The target is the RNA-binding protein KhpA from Helicobacter: MVEKFLETYVKKIVASPDKVSIRSSQGDGVRLLDVFVSVDDMGRVIGKDGRMIVSLKTFVSGCKAKDGMTYKITVHPCE

The starting antibody Fv, numbered sequentially along each chain, is: VH: EVQLVESGGGLVQPGGSLRLSCVASGFTFSNNSMNWVRQAPGKGLEWLSYISSRGGSIYYADSVKGRFTISRDNAKNSMYLQMNSLRAEDTAVYYCVRLFTLTIEDDRWIQENSWGQGTLVTVSS VL: DIVMTQSPLSLPVTPGEPASISCRSSQSLLNGDVNFLDWYLQKPGQSPQLLIYLASNRASGVPDRFSGSGSGTDFTLKISRVEAEDVGVYYCMQSYNLYTFGQGTRLEIK

Computed backbone of the complex, before any changes:
Amino acid sequence: MVEKFLETYVKKIVASPDKVSIRSSQGDGVRLLDVFVSVDDMGRVIGKDGRMIVSLKTFVSGCKAKDGMTYKITVHPCE
Amino acid sequence: EVQLVESGGGLVQPGGSLRLSCVASGFTFSNNSMNWVRQAPGKGLEWLSYISSRGGSIYYADSVKGRFTISRDNAKNSMYLQMNSLRAEDTAVYYCVRLFTLTIEDDRWIQENSWGQGTLVTVSS
Amino acid sequence: DIVMTQSPLSLPVTPGEPASISCRSSQSLLNGDVNFLDWYLQKPGQSPQLLIYLASNRASGVPDRFSGSGSGTDFTLKISRVEAEDVGVYYCMQSYNLYTFGQGTRLEIK
Repeated sequence: MVEKFLETYVKKIVASPDKVSIRSSQGDGVRLLDVFVSVDDMGRVIGKDGRMIVSLKTFVSGCKAKDGMTYKITVHPCE
Repeated sequence: EVQLVESGGGLVQPGGSLRLSCVASGFTFSNNSMNWVRQAPGKGLEWLSYISSRGGSIYYADSVKGRFTISRDNAKNSMYLQMNSLRAEDTAVYYCVRLFTLTIEDDRWIQENSWGQGTLVTVSS
Repeated sequence: DIVMTQSPLSLPVTPGEPASISCRSSQSLLNGDVNFLDWYLQKPGQSPQLLIYLASNRASGVPDRFSGSGSGTDFTLKISRVEAEDVGVYYCMQSYNLYTFGQGTRLEIK
């Protein structure tokens, strides 16, 4: 599933992989992927000039995005 | 369209209590952390409190710690601020705010930021 | 606690001229390569609106005459040519550890 691949990818970026989780939902032809990471990892997830955070969409597109769905990825601090 | 609508403001005597409500729409409320921010008349913005998406983390500014309690009900898309032991210096417009959510669109990223219109609390004898 | 200090607190400007607002934090807002500093404008009678996030990124719909710069503890908001619609109070806010606003800078047309 795309969620599992994205989770694995994000866990390789962060210092606290045990705090990474993904919630997915779908509405109006859009698949929503809500990514949760430690507050201390937000800088790593954003990356210089935002290059790392943009790569999340590129990664999803390259792995499993053959279902015709539009993806929206949102990043949040974890609990 | 994102909307945040505060209610519950009004006139209250010192030592009294009020409960503010914020109803959210246009985004997945249960995945977003939320905040209260206030602004006393003619004064600057003061962050008051944070609640994580499911309430697992809650923080308060020192000025309100012990007197104010933030909560949320995700089934109702609502956030609350219970204000006890109110003082004259708590007189302010109170805003419901989403301050920090990052969304990736079309090889760009943006910070989602949403403010309500505020609800006025007046603490006066 | 992170203290945010703005200067000037009052900024009268002639229309068409540039404006610059300084914000200093009591500690570095840098985490990795990212500065956790935002800028807001509150126009008269309105709720605050985000102008610049994470030091230098313009929010959606914000004109390109607004720019943010700086790193660590020292940050600047610049308006290349002030227009009448830019009147209001400008706030910096740190988002490094919870949130703290600066005192605000009131921009007025003189």

Every structure and effect described here is a prediction, and none draws on binding measurements.

The first round makes the swap VH S57K in CDR-H2, which is predicted to boost binding over the starting design. Like serine, lysine hydrogen-bonds to the backbone of target E79, but it also lies against that residue. A long, positively charged side chain plausibly suits this acidic end of the target. The variant becomes the baseline, the design on which further swaps are made and judged.

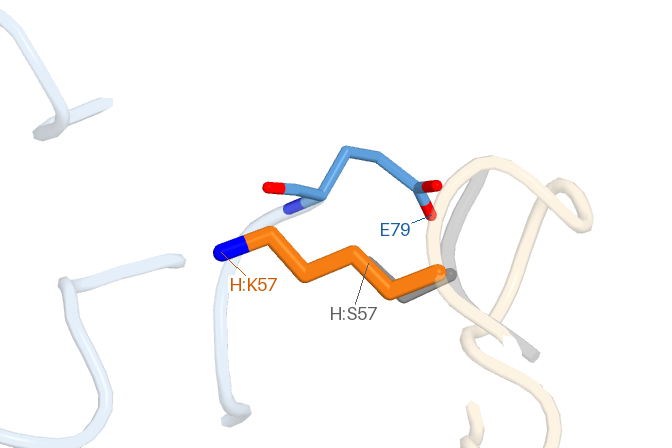
VH S57K is shown beside target E79, with the old side chain gray, the new one orange and the target blue. Here and below, any dashes link polar atoms that lie close in one sampled model; the discussion ignores those that don't recur across predictions.

Round 2 introduces VL L54M in CDR-L2 and is predicted to diminish binding. Leucine only grazes I46, on a target helix, whereas methionine rests against it. The fuller contact does not explain the loss, and leucine stays.

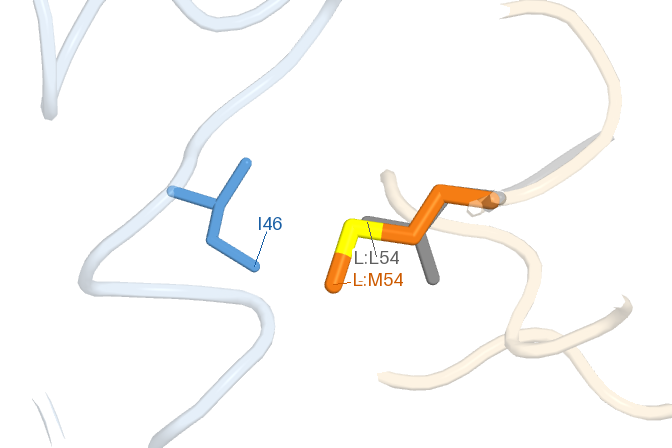
VL L54M is shown with target I46.

At the same position, VL L54R in round 3 is also predicted to diminish binding. Arginine likewise reaches target I46, while CDR-H3 shifts: VH L102 and I104 lose target I53, and VH I104 and W109 pick up target L56. Both replacements are longer and more flexible than leucine, which may be the better fit. The baseline is unchanged.

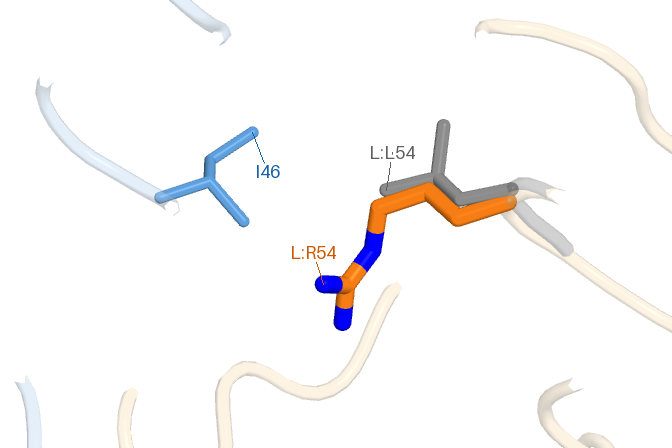
VL L54R is shown with target I46.

Diminished binding is predicted for round 4, VH S30D in CDR-H1. Serine sits at the edge of target R23 in the baseline, and aspartate forms a hydrogen bond to it through the backbone. No salt bridge appears, so the new charge may lack a useful partner. The swap is dropped.

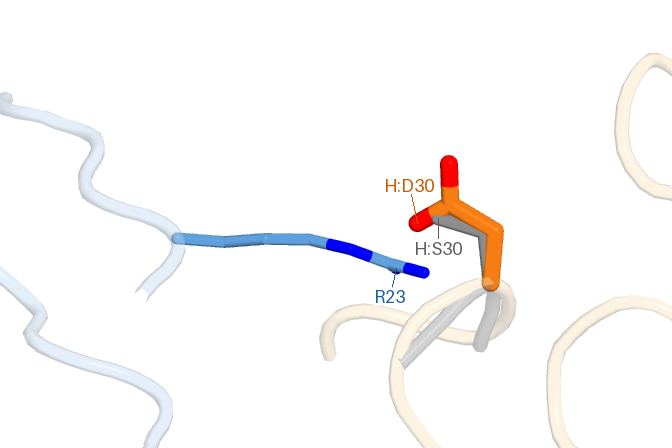
VH S30D appears next to target R23.

Round 5 tests VH S33R, also in CDR-H1, and is predicted to diminish binding sharply. A glancing contact with target P77 becomes direct packing. Proline offers no countercharge, so crowding a large cation against it may be costly. Serine is retained.

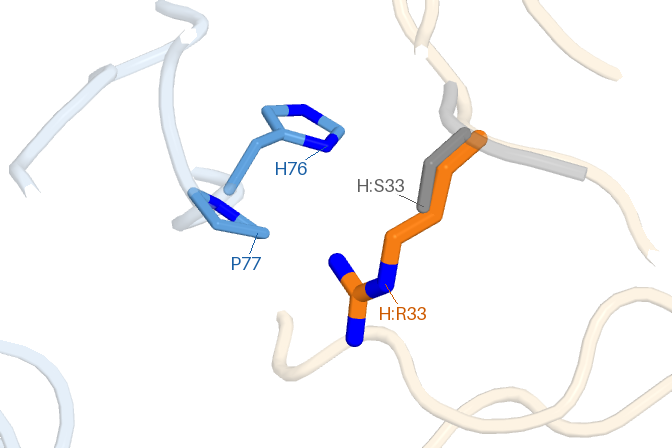
VH S33R is drawn with target H76 and P77.

In round 6, the CDR-H2 swap VH R54S is predicted to diminish binding. Serine removes a positive charge near target R23 and hydrogen-bonds to target E79, but gives up arginine's packing against both. The backbone bonds from VH positions 53, 54 and 56 to E79 also disappear, which may outweigh the relief of repulsion. The baseline keeps arginine.

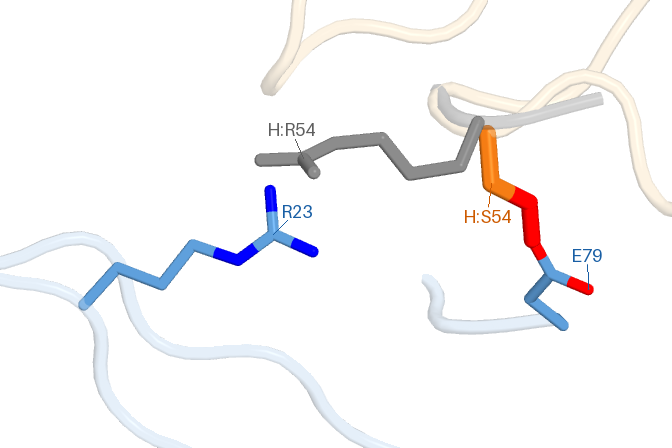
VH R54S is shown with target R23 and E79.

Round 7 pairs VH R54S with VH I104V in CDR-H3, a combination predicted to diminish binding. Here serine bonds to target E79 through both backbone and side chain. Valine preserves the backbone pairing with target I73 and the contacts with target I53 and K57, but the shorter side chain no longer packs against I73. Its share of the loss is unclear, since R54S alone is also unfavorable. Neither swap is kept.

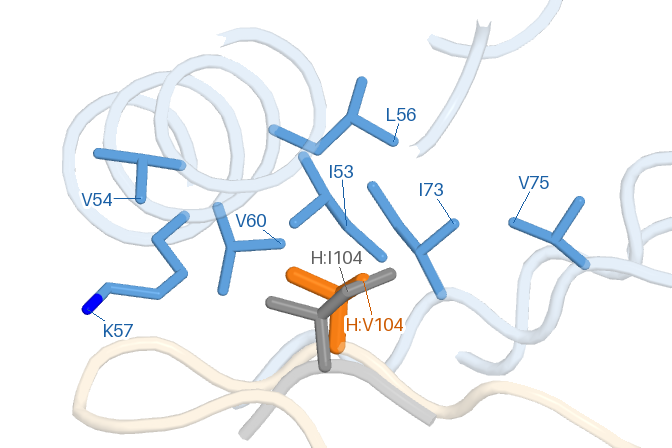
VH I104V is shown among target residues including I53, K57 and I73.

VH I104Y, in round 8, leaves predicted binding about the same. The backbone bond to target I73 persists, while the side chain trades target I53, K57 and I73 for L56 and V60. VH D107 gains a salt bridge to target K57, but other CDR-H3 contacts lapse, including VH T103 with target K72. Gains and losses appear to cancel, and isoleucine remains in the baseline.

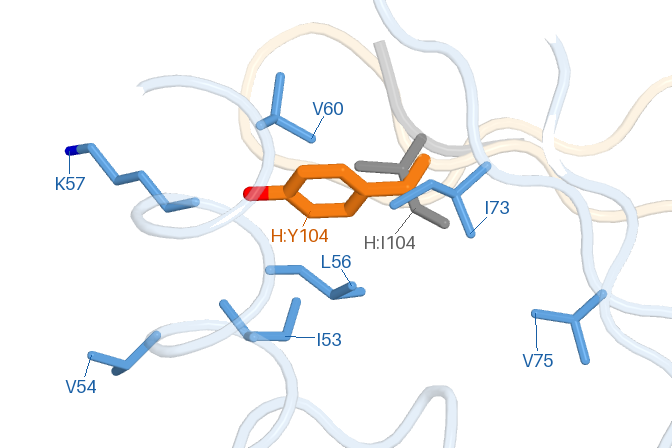
VH I104Y is drawn with target residues including I53, L56, K57, V60 and I73.

Round 9 makes VL F36T in CDR-L1 and is predicted to diminish binding greatly. Phenylalanine covers the helical patch of target M42, G43 and I46, whereas threonine makes no lasting contact. The bond from VL N31 to the backbone of target D40 is lost too. Because glycine leaves the helix surface open, a broad ring probably fits where a small polar group falls short. Phenylalanine stays.

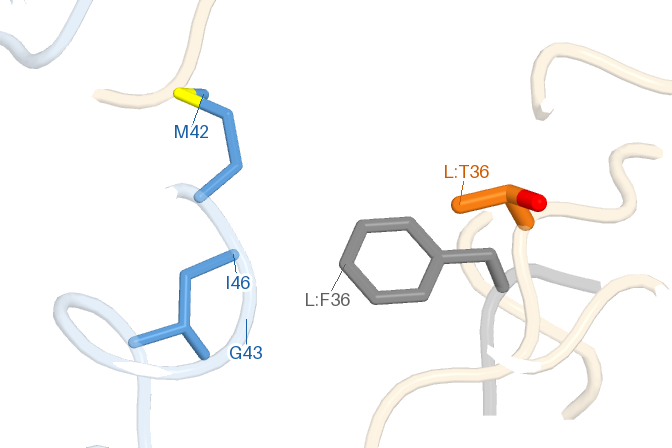
VL F36T appears with target M42, G43 and I46.

For VH L102Y in CDR-H3, round 10 predicts a boost in binding. Tyrosine keeps leucine's backbone pairing with target V75 and its contact with target I46, while exchanging target I53 for M42. Nearby, VH F100 gains target V39 and P77, and VH W109 trades target G50 for V45. The ring may seat the loop better across this nonpolar surface. The swap joins VH S57K in the baseline.

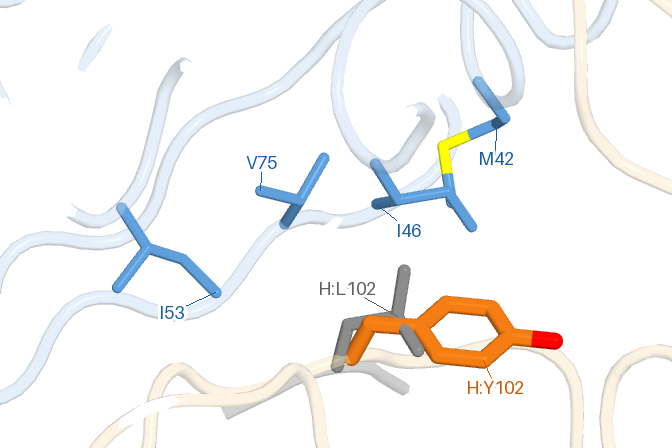
VH L102Y is shown with target M42, I46, I53 and V75.

Round 11 combines VH R54S with VL Y96R in CDR-L3, and together they are predicted to boost binding. Serine removes the like charge near target R23, keeps the backbone bond to target E79 and adds a side-chain bond. VL Y96 has no consistent target contact, and arginine only brushes target D40, though the opposite charges may attract. VH I104 also gains target V54 and K57, and VH E105 meets target K72. R54S alone is unfavorable on an earlier baseline and Y96R is not tested alone, so neither can take the credit. Both are carried forward.

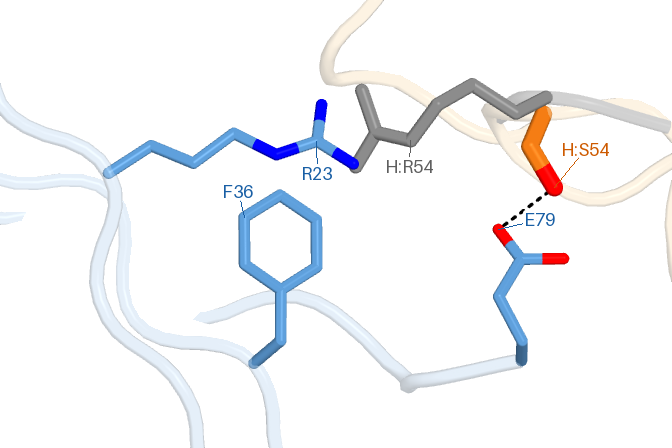
VH R54S is drawn with target R23, F36 and E79.

The CDR-L1 swap VL V34Y, in round 12, is predicted to diminish binding strongly. Valine nestles against target G43 and G47, whereas tyrosine leaves G43 for I46. VH I104 and E105 lose their newly gained contacts, although VH D107 forms a salt bridge with target K57. A bulky ring may prevent a close approach to the glycines, and the baseline keeps valine.

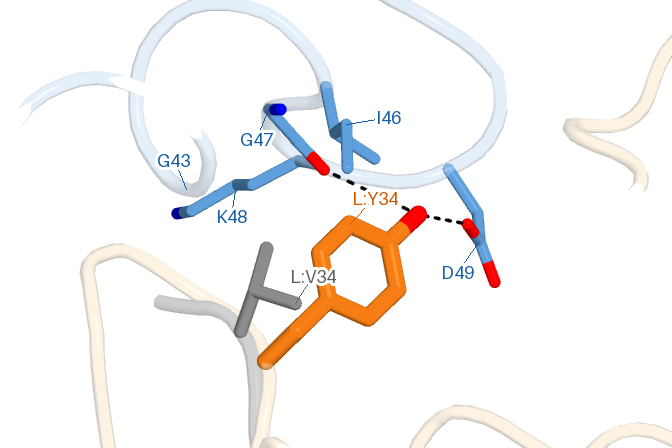
VL V34Y is shown with target residues including G43, I46 and G47.

Round 13 brings VH S30Q together with VH T101Q in CDR-H3, and predicted binding is diminished. VH Q101 hydrogen-bonds to and lies against target H76, where threonine only skims the strand. VH Q30, however, loses the backbone bond to target R23, and VH I104 and E105 again shed contacts. The effects of the swaps cannot be separated, and both are discarded.

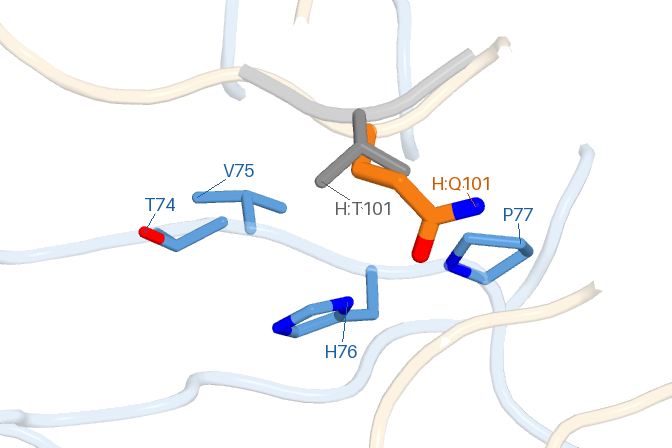
VH T101Q appears alongside target T74, V75, H76 and P77.

In round 14, VH T103M in CDR-H3 is predicted to diminish binding severely. Threonine hydrogen-bonds to target T74 and leans on target K72, while methionine makes only faint contacts in the area. Losing the hydroxyl, along with a branched shape that favors an extended backbone, probably loosens the pairing with the target strand. Threonine is kept.

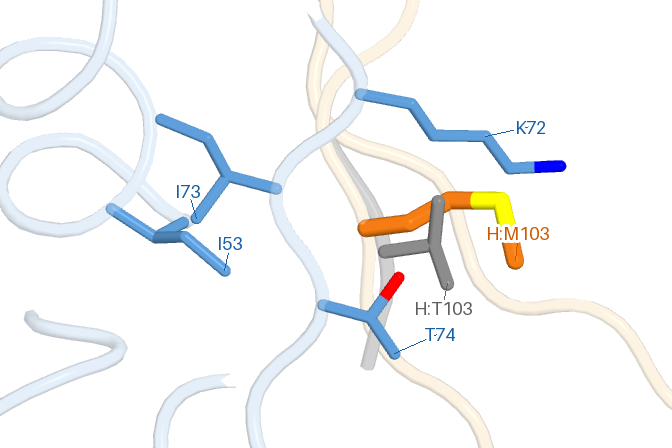
VH T103M is drawn with target I53, K72, I73 and T74.

Round 15 tests VH S54N with VH F100W in CDR-H3, a pair predicted to diminish binding by a wide margin. Asparagine touches target E79 but lacks serine's hydrogen bonds. Tryptophan meets target V39, M42 and P77 just as phenylalanine does, while contacts further along CDR-H3 shift. The lost bonds, the larger ring or both could be responsible, and neither swap is adopted.

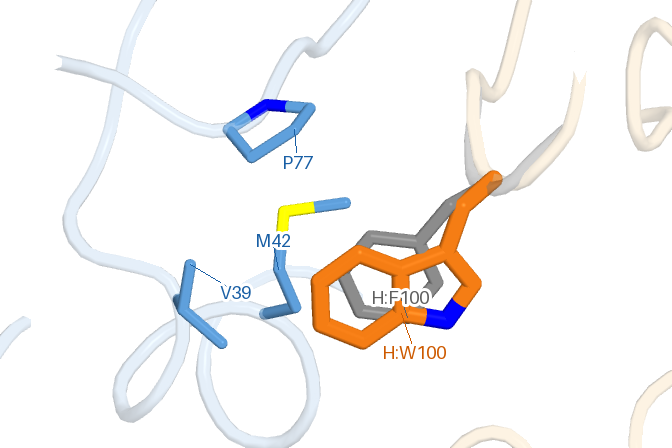
VH F100W is shown with target V39, M42 and P77.

The best design overall is the baseline from round 11. Its swaps, VH R54S, S57K and L102Y with VL Y96R, are together predicted to boost binding greatly over the start, and its interface is modelled with confidence.

Its sequence is: VH: EVQLVESGGGLVQPGGSLRLSCVASGFTFSNNSMNWVRQAPGKGLEWLSYISSSGGKIYYADSVKGRFTISRDNAKNSMYLQMNSLRAEDTAVYYCVRLFTYTIEDDRWIQENSWGQGTLVTVSS VL: DIVMTQSPLSLPVTPGEPASISCRSSQSLLNGDVNFLDWYLQKPGQSPQLLIYLASNRASGVPDRFSGSGSGTDFTLKISRVEAEDVGVYYCMQSRNLYTFGQGTRLEIK

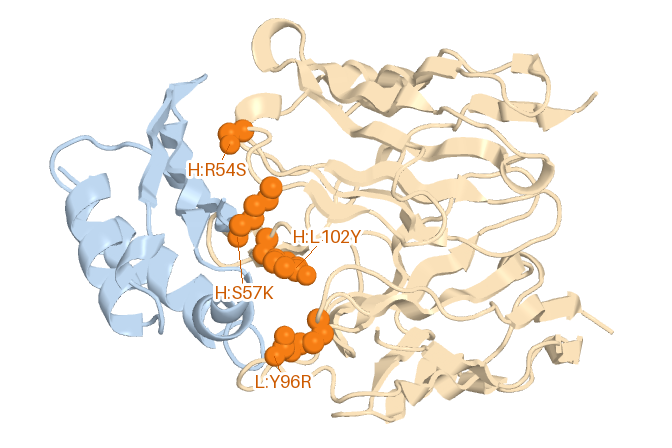
The final complex is shown with the target pale blue, the binder pale orange and the side chains that differ from the start as orange spheres.

The predictions favor a binder whose CDR-H3 runs along the KhpA strand, with the backbones of VH 102 and 104 paired to target V75 and I73. They prefer tyrosine to leucine at VH 102 and a hydrogen-bonding threonine at VH 103, while VH 104 accepts isoleucine or tyrosine. VH F100, VH W109 and VL F36 supply aromatic cover for the nonpolar surface around target M42, I46 and I53, and a compact valine at VL 34 suits the neighboring glycines. At the polar edge, VH N31 bonds to target R23 and D34, and CDR-H2 surrounds target E79 with hydrogen bonds, helped by lysine at VH 57. Serine at VH 54 is favored only in the design that also carries VL R96 and VH Y102.

The predictions argue most strongly against a small polar residue at VL 36, bulk at VH 33 or VL 34, methionine at VH 103, and the pairing of VH N54 with W100. They also disfavor longer side chains at VL 54 and aspartate at VH 30, even though each adds a local contact.